# Reading the interface between a minibinder and a thioesterase domain

An aspartate stood out at this binding site, a charged side chain on a helix flanked by hydrophobic patches and the edge of a β-strand. It belonged to the target, a thioesterase domain-containing protein from Alphaproteobacteria.

Target sequence: MNDETPLWQKMASAGAMMIQGTPQARALGMRVVSITEARAVVEVDWREDLVGDPETGVIASGVVTTLLDNSCGVAAFAALSEPTSTATLDLRIDYMRPARKGATIRADAHCYRMTKTVAFVRAFAFDSADETDPVAAAQAAFMMGTSSRMGKNRRPPA

Starting minibinder, 85 residues: SDDDDWELIAISTAHVQVNVFDKDGELKTLFFEPSYELYEKGDETKLVLSVESDSDSPEAKPQTKYLKYSLGFHASMRLMLKKDQ

Structure prediction before any mutation:
Amino acid sequence: MNDETPLWQKMASAGAMMIQGTPQARALGMRVVSITEARAVVEVDWREDLVGDPETGVIASGVVTTLLDNSCGVAAFAALSEPTSTATLDLRIDYMRPARKGATIRADAHCYRMTKTVAFVRAFAFDSADETDPVAAAQAAFMMGTSSRMGKNRRPPA
Amino acid sequence: SDDDDWELIAISTAHVQVNVFDKDGELKTLFFEPSYELYEKGDETKLVLSVESDSDSPEAKPQTKYLKYSLGFHASMRLMLKKDQ
């Protein structure tokens, strides 16, 4: 039997700790809801200290940007057969409307194409269970394997 | 000087486009170039984050702080993969 646990299953078992172990994720209170093959669902709860507009109580759009980018990165990573460095190459976000005050924001990201060097990811952010009415949509591209390229001139001699 | 001991081991730059609506309902298209530089000195690492924008409008303001958070996440993932080698 040559079965190996897929990377995304290892991530689902332990991957929440990877995200929640960073100071940035802890500061925002991001939480992984699920990781499956090439897909990630990540949430952030509304908090007064994340408000961008004090008159309306609307969460800062940059929080939603971070949620979408991080969720896309996890989805890209969950599409890999073996761990490889990733870096955001390109990110486009369309904000359709502000998120409702007090709502938990849920990002649902899917890596729908992987080439040798680039992962293509699409995601939506929701402030409710109604998935016909997203707050924002993201299209992302991630460069795969950048560490070997970027570190080549700085490796110690053999 | 005091930074001569640090070796640059990774650098990354992304292109970010954000389409948002202003208070009058008009579409604003904003562009950012977030980047990081990751350095090493012995067992220590240092991470330098920057976000450049082509806009100083109110709509751009909420992005810069949080794009730096995203850069920190990506750099942390890079370090975790290196240590697993």

Every structure and binding effect described here was predicted by computer, not measured.

The binder's first strand paired with target residues L89 to Y95 through backbone hydrogen bonds. Its helix offered S70 and H74 to the aspartate, target D69, while binder Y66, F73, M77 and L81 covered largely nonpolar surface. Each variant was built from, and compared with, the best design so far, called the working design.

## 1. S70Q

S70Q reduced predicted binding, so the starting sequence remained the working design. Serine and glutamine both hydrogen-bonded to target D69, but glutamine also pressed against it, and binder Q17 lost contact with target R92. The longer side chain may have crowded a spot that serine already reached.

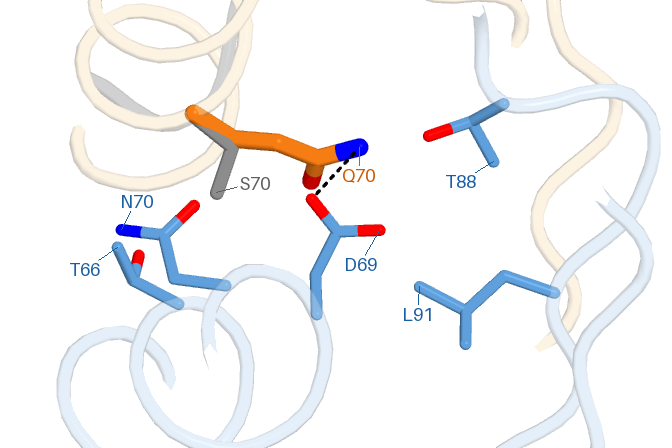
S70Q, with the old side chain in gray, the new one in orange, and target residues including T66, D69 and N70 in blue. Only one of the repeated predictions is pictured each time, with dashes for its possible hydrogen bonds; some don't hold up in repeat predictions, and the text doesn't count them.

## 2. Y66W

With Y66W, predicted binding was essentially unchanged, and tyrosine stayed. Tryptophan preserved the packing against target L28, G62 and V63 and reached L50 as well. Elsewhere, binder M80 met target T22, while binder Y69 parted from target L28. Such gains and losses may have offset one another.

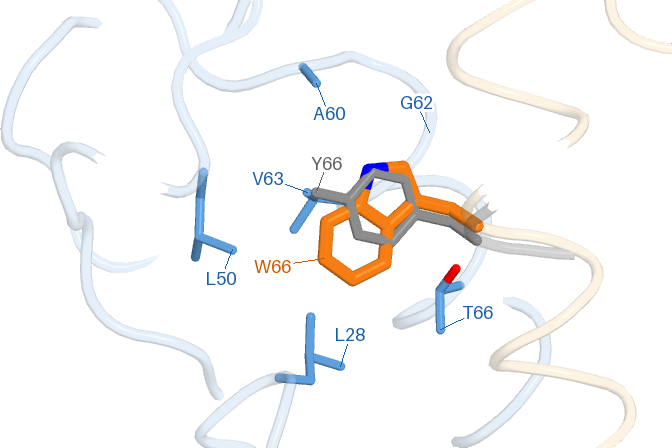
Y66W among target L28, L50, G62 and V63.

## 3. I11E

I11E was expected to help and entered the working design. Isoleucine, on the binder's first strand, had no lasting partner on the target. Glutamate formed a salt bridge with target R154 and lay against M150. A negative charge plausibly suited the target's arginine-rich C-terminal tail.

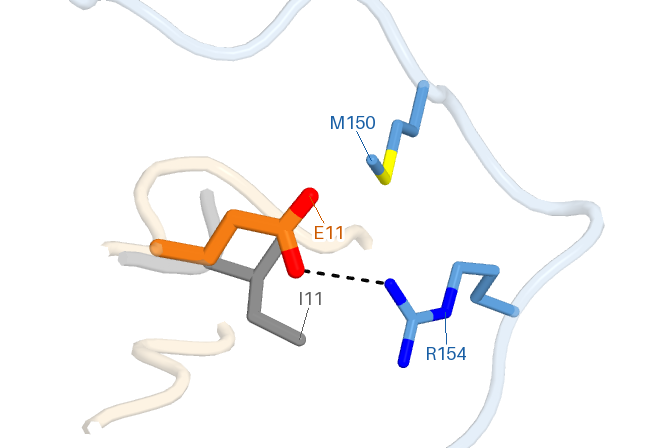
I11E beside target M150 and R154.

## 4. Y69Q

Y69Q left predicted binding about level and was not kept. The tyrosine ring had rested on target Q24, A27 and L28, which glutamine only grazed. Contacts also shifted far from the helix, including a new backbone hydrogen bond between binder L8 and target G151. Either the ring contributed little or these shifts compensated.

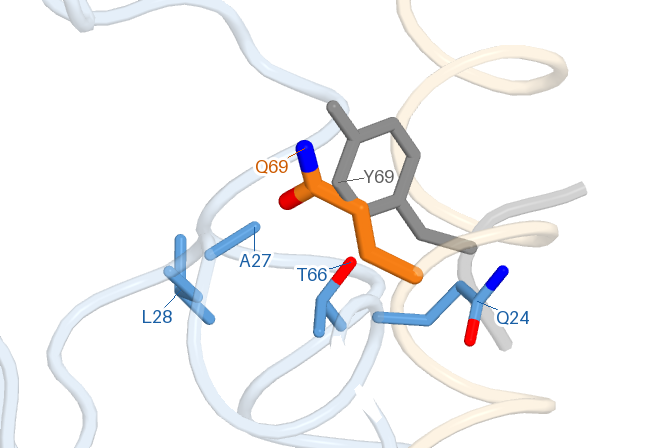
Y69Q facing target Q24, A27 and L28.

## 5. W6Q and N19R

The pair W6Q and N19R was inferior by the score and was dropped. Arginine maintained the strand pairing and exchanged a hydrogen bond to target D94 for a salt bridge. In a binder loop, however, removing the tryptophan ended its packing against target P156, and binder K46 left that proline too. The lost packing may have outweighed the new charge pair, although neither substitution was tested alone.

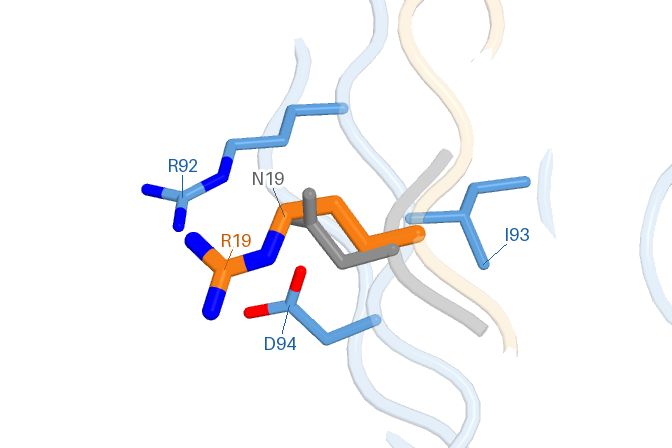
N19R alongside target R92, I93 and D94.

## 6. V48Y and R78A

Predicted binding improved with V48Y and R78A, and both were carried forward. On the binder's third strand, tyrosine lay against target P157, as valine had. On the helix, alanine gave up arginine's contact with target S85. Binder E11 also gained a salt bridge to target R149. Aromatic rings stack well on proline, and shedding a positive charge might suit the target's basic tail, so either substitution could have been responsible.

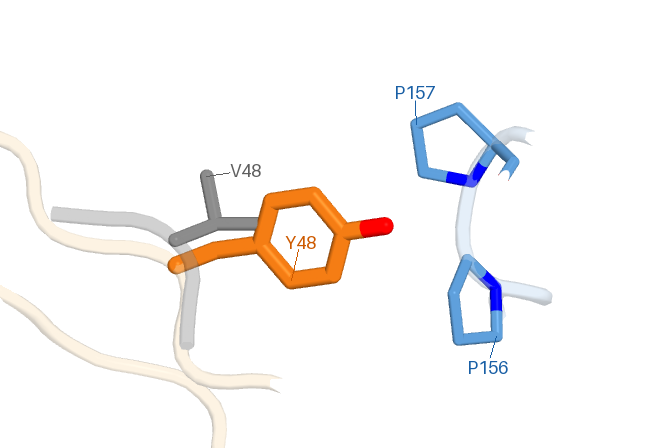
V48Y next to target P156 and P157.

## 7. Q17Y and H74N

Together, Q17Y and H74N were expected to hurt, and neither was retained. Tyrosine kept the backbone bonds to target L91 and I93 and added packing against R92. Histidine had hydrogen-bonded to target D69 and T88, whereas the shorter asparagine scarcely reached either. Losing those bonds seemed the likelier cause, though the paired change left this unproven.

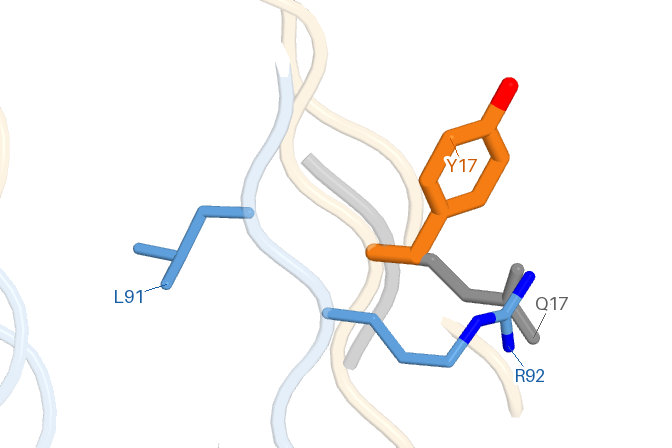
Q17Y near target L91 and R92.

## 8. D4Q, A14T and S70Q

Combining D4Q, A14T and S70Q sharply reduced predicted binding, and the working design stood. Binder position 4 had no stable target contact before or after, and threonine added a hydrogen bond to the backbone of target T88. Glutamine 70 still bonded to target D69, but binder H74 no longer packed there, and binder E11 lost its salt bridge to target R149. S70Q had been unfavorable alone and probably contributed, without necessarily explaining the whole drop.

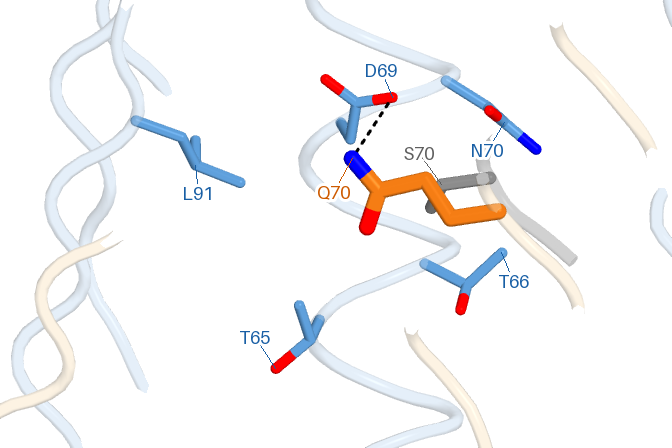
S70Q with target T65, T66, D69, N70 and L91.

## 9. V20Y, T64I and L81M

The variant carrying V20Y, T64I and L81M was roughly equal by the score and was set aside. Tyrosine only brushed target Y95, where valine had packed, and binder position 64 remained unengaged. Methionine kept leucine's contact with target F77 while trading T84 and S85 for P83. Small opposing effects may have cancelled.

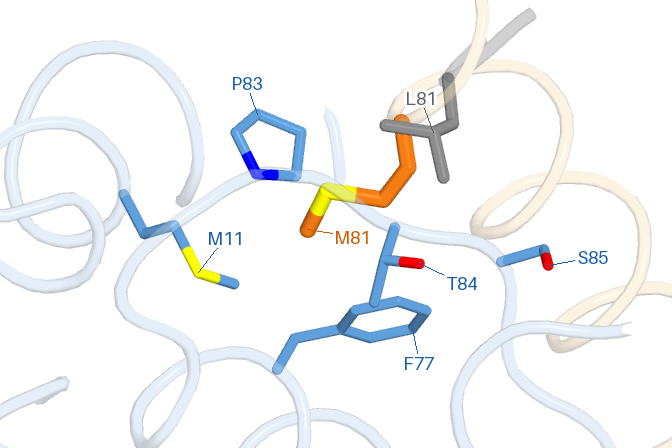
L81M near target F77, P83, T84 and S85.

## 10. F73R and L81R

F73R with L81R was far inferior by the score and was discarded. Phenylalanine had packed against target I19 and N70, and leucine against target F77, T84 and S85. The variant could not be placed reliably on the target, so its contacts were unknown. Burying two charges against largely nonpolar surface would probably be costly.

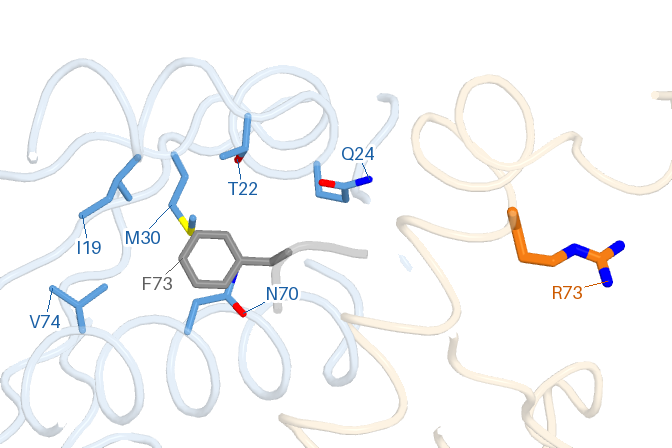
F73R, with the variant overlaid on the earlier design's pose, among target I19, M30, N70 and V74.

## 11. P62D

P62D improved predicted binding and joined the working design. Proline, near the start of the binder helix, had only skimmed target A60, S61 and G62. Aspartate hydrogen-bonded to target S61 and the backbone of G62. These residues begin a target helix, where exposed backbone amides often welcome a carboxylate, which may explain the gain.

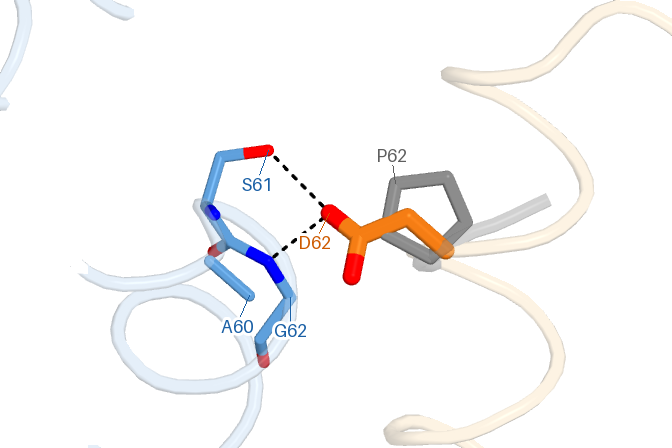
P62D beside target A60, S61 and G62.

## 12. F73L

F73L made no clear difference to predicted binding, so phenylalanine remained. Leucine held on to target M30 and N70, and touched Q24 and A25 in place of I19 and V74. This pocket apparently accepted a smaller hydrophobic side chain without requiring a ring.

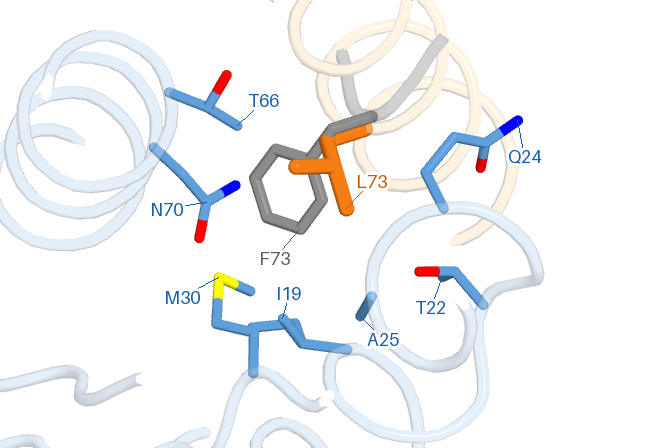
F73L surrounded by target I19, Q24, A25, M30 and N70.

## 13. A78N, L81M and D84L

The combination of A78N, L81M and D84L was superior by the score, and all three were adopted. Unlike alanine, asparagine reached target S85 and hydrogen-bonded to the backbone of T86. Methionine added target L7 to the existing F77 and P83 contacts, and leucine 84 settled against P83, where aspartate had made no lasting contact. Binder E7 and L8 also engaged target G151. Fuller coverage by the helix end was a plausible cause, but no single substitution could be credited, and L81M had already appeared in a neutral variant.

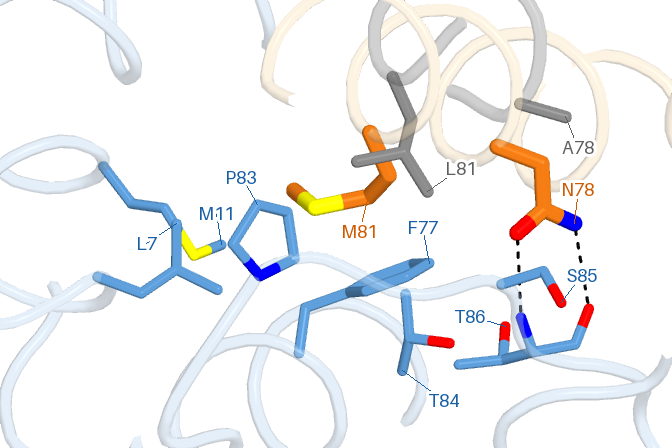
L81M and A78N with target L7, F77, P83, S85 and T86.

## 14. E11D and Y66L

Predicted binding fell with E11D and Y66L, so both were rejected. Aspartate hydrogen-bonded to target S148 instead of forming glutamate's salt bridge with R149. Leucine still touched target G62 and V63 but lacked tyrosine's packing against L28 and T66. The binder's contacts with target G151 also disappeared. Both side chains had become shorter, and either loss of reach could have mattered.

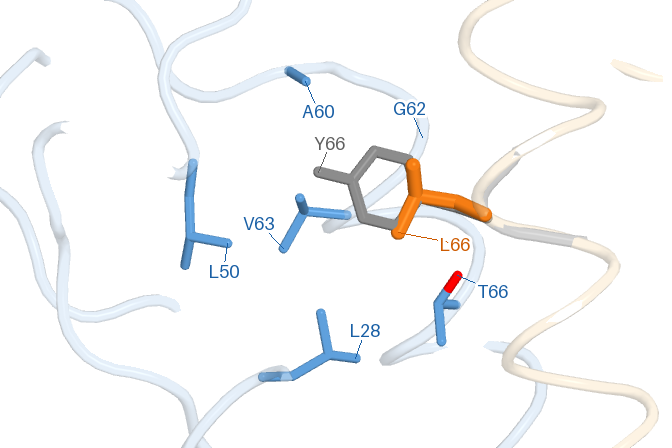
Y66L among target L28, G62, V63 and T66.

## 15. V20G, Y48F and D62Q

V20G, Y48F and D62Q were jointly expected to hurt, leaving the working design as it was. Glycine lost nearly all of valine's contact with target Y95. Phenylalanine packed against target P156 and P157, and glutamine preserved the hydrogen bonds to target S61 and G62, though without a charge. Binder L8 let go of target G151 and R154. Glycine may have loosened the pairing strand, or the missing charge may have counted; the variant could not separate these effects.

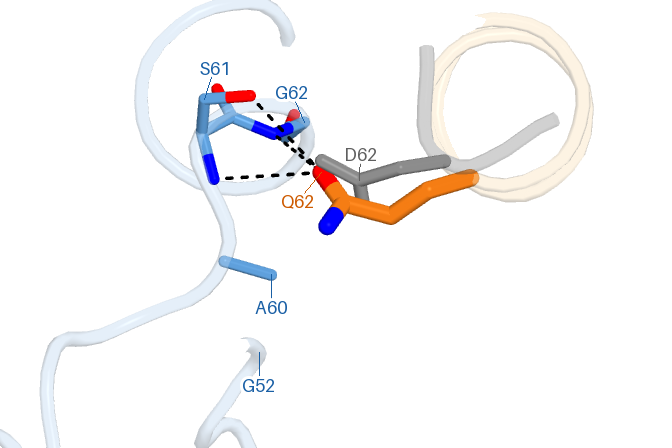
D62Q next to target A60, S61 and G62.

## The resulting design

Variant 13 was the best overall. It carried I11E, V48Y, P62D, R78N (by way of alanine), L81M and D84L. Its predicted binding was far better than that of the starting design, and its interface was modelled with confidence.

Final sequence: SDDDDWELIAESTAHVQVNVFDKDGELKTLFFEPSYELYEKGDETKLYLSVESDSDSPEAKDQTKYLKYSLGFHASMNLMMKKLQ

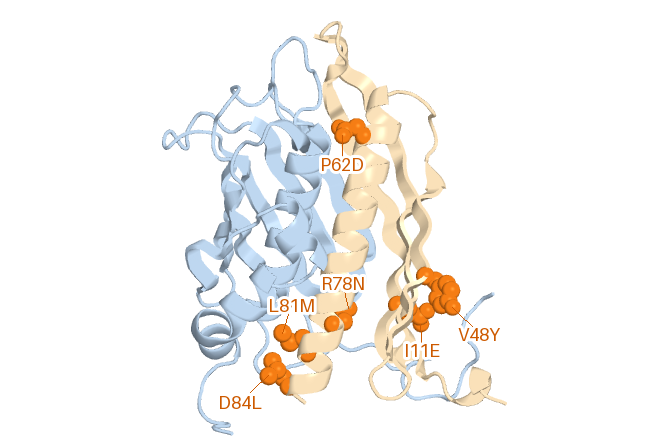
The final complex, with the target in pale blue, the binder in pale orange, and side chains that differ from the start as orange spheres.

## What this target wants from a binder

The predictions favored a strand and a helix working together. Binder H15, Q17 and N19 paired through their backbones with the target's L89 to Y95 strand, supported by packing from V16, V18 and V20. On the helix, a small serine at 70 and a histidine at 74 served target D69. Around them, the models favored an aromatic residue at binder position 66 and hydrophobic side chains at 73 and 81, with N78 and L84 extending the covered surface.

At the margins, the predictions favored acidic binder residues: glutamate at 11 for the arginines of the target's tail, and aspartate at 62 for target S61 and G62. Binder Y48 lay against the tail's P157.

The models argued most directly against glutamine at binder position 70. Less certainly, because the substitutions came in groups, they disfavored arginine at 73 and 81, shorter side chains at 11, 66 and 74, and glycine in the pairing strand.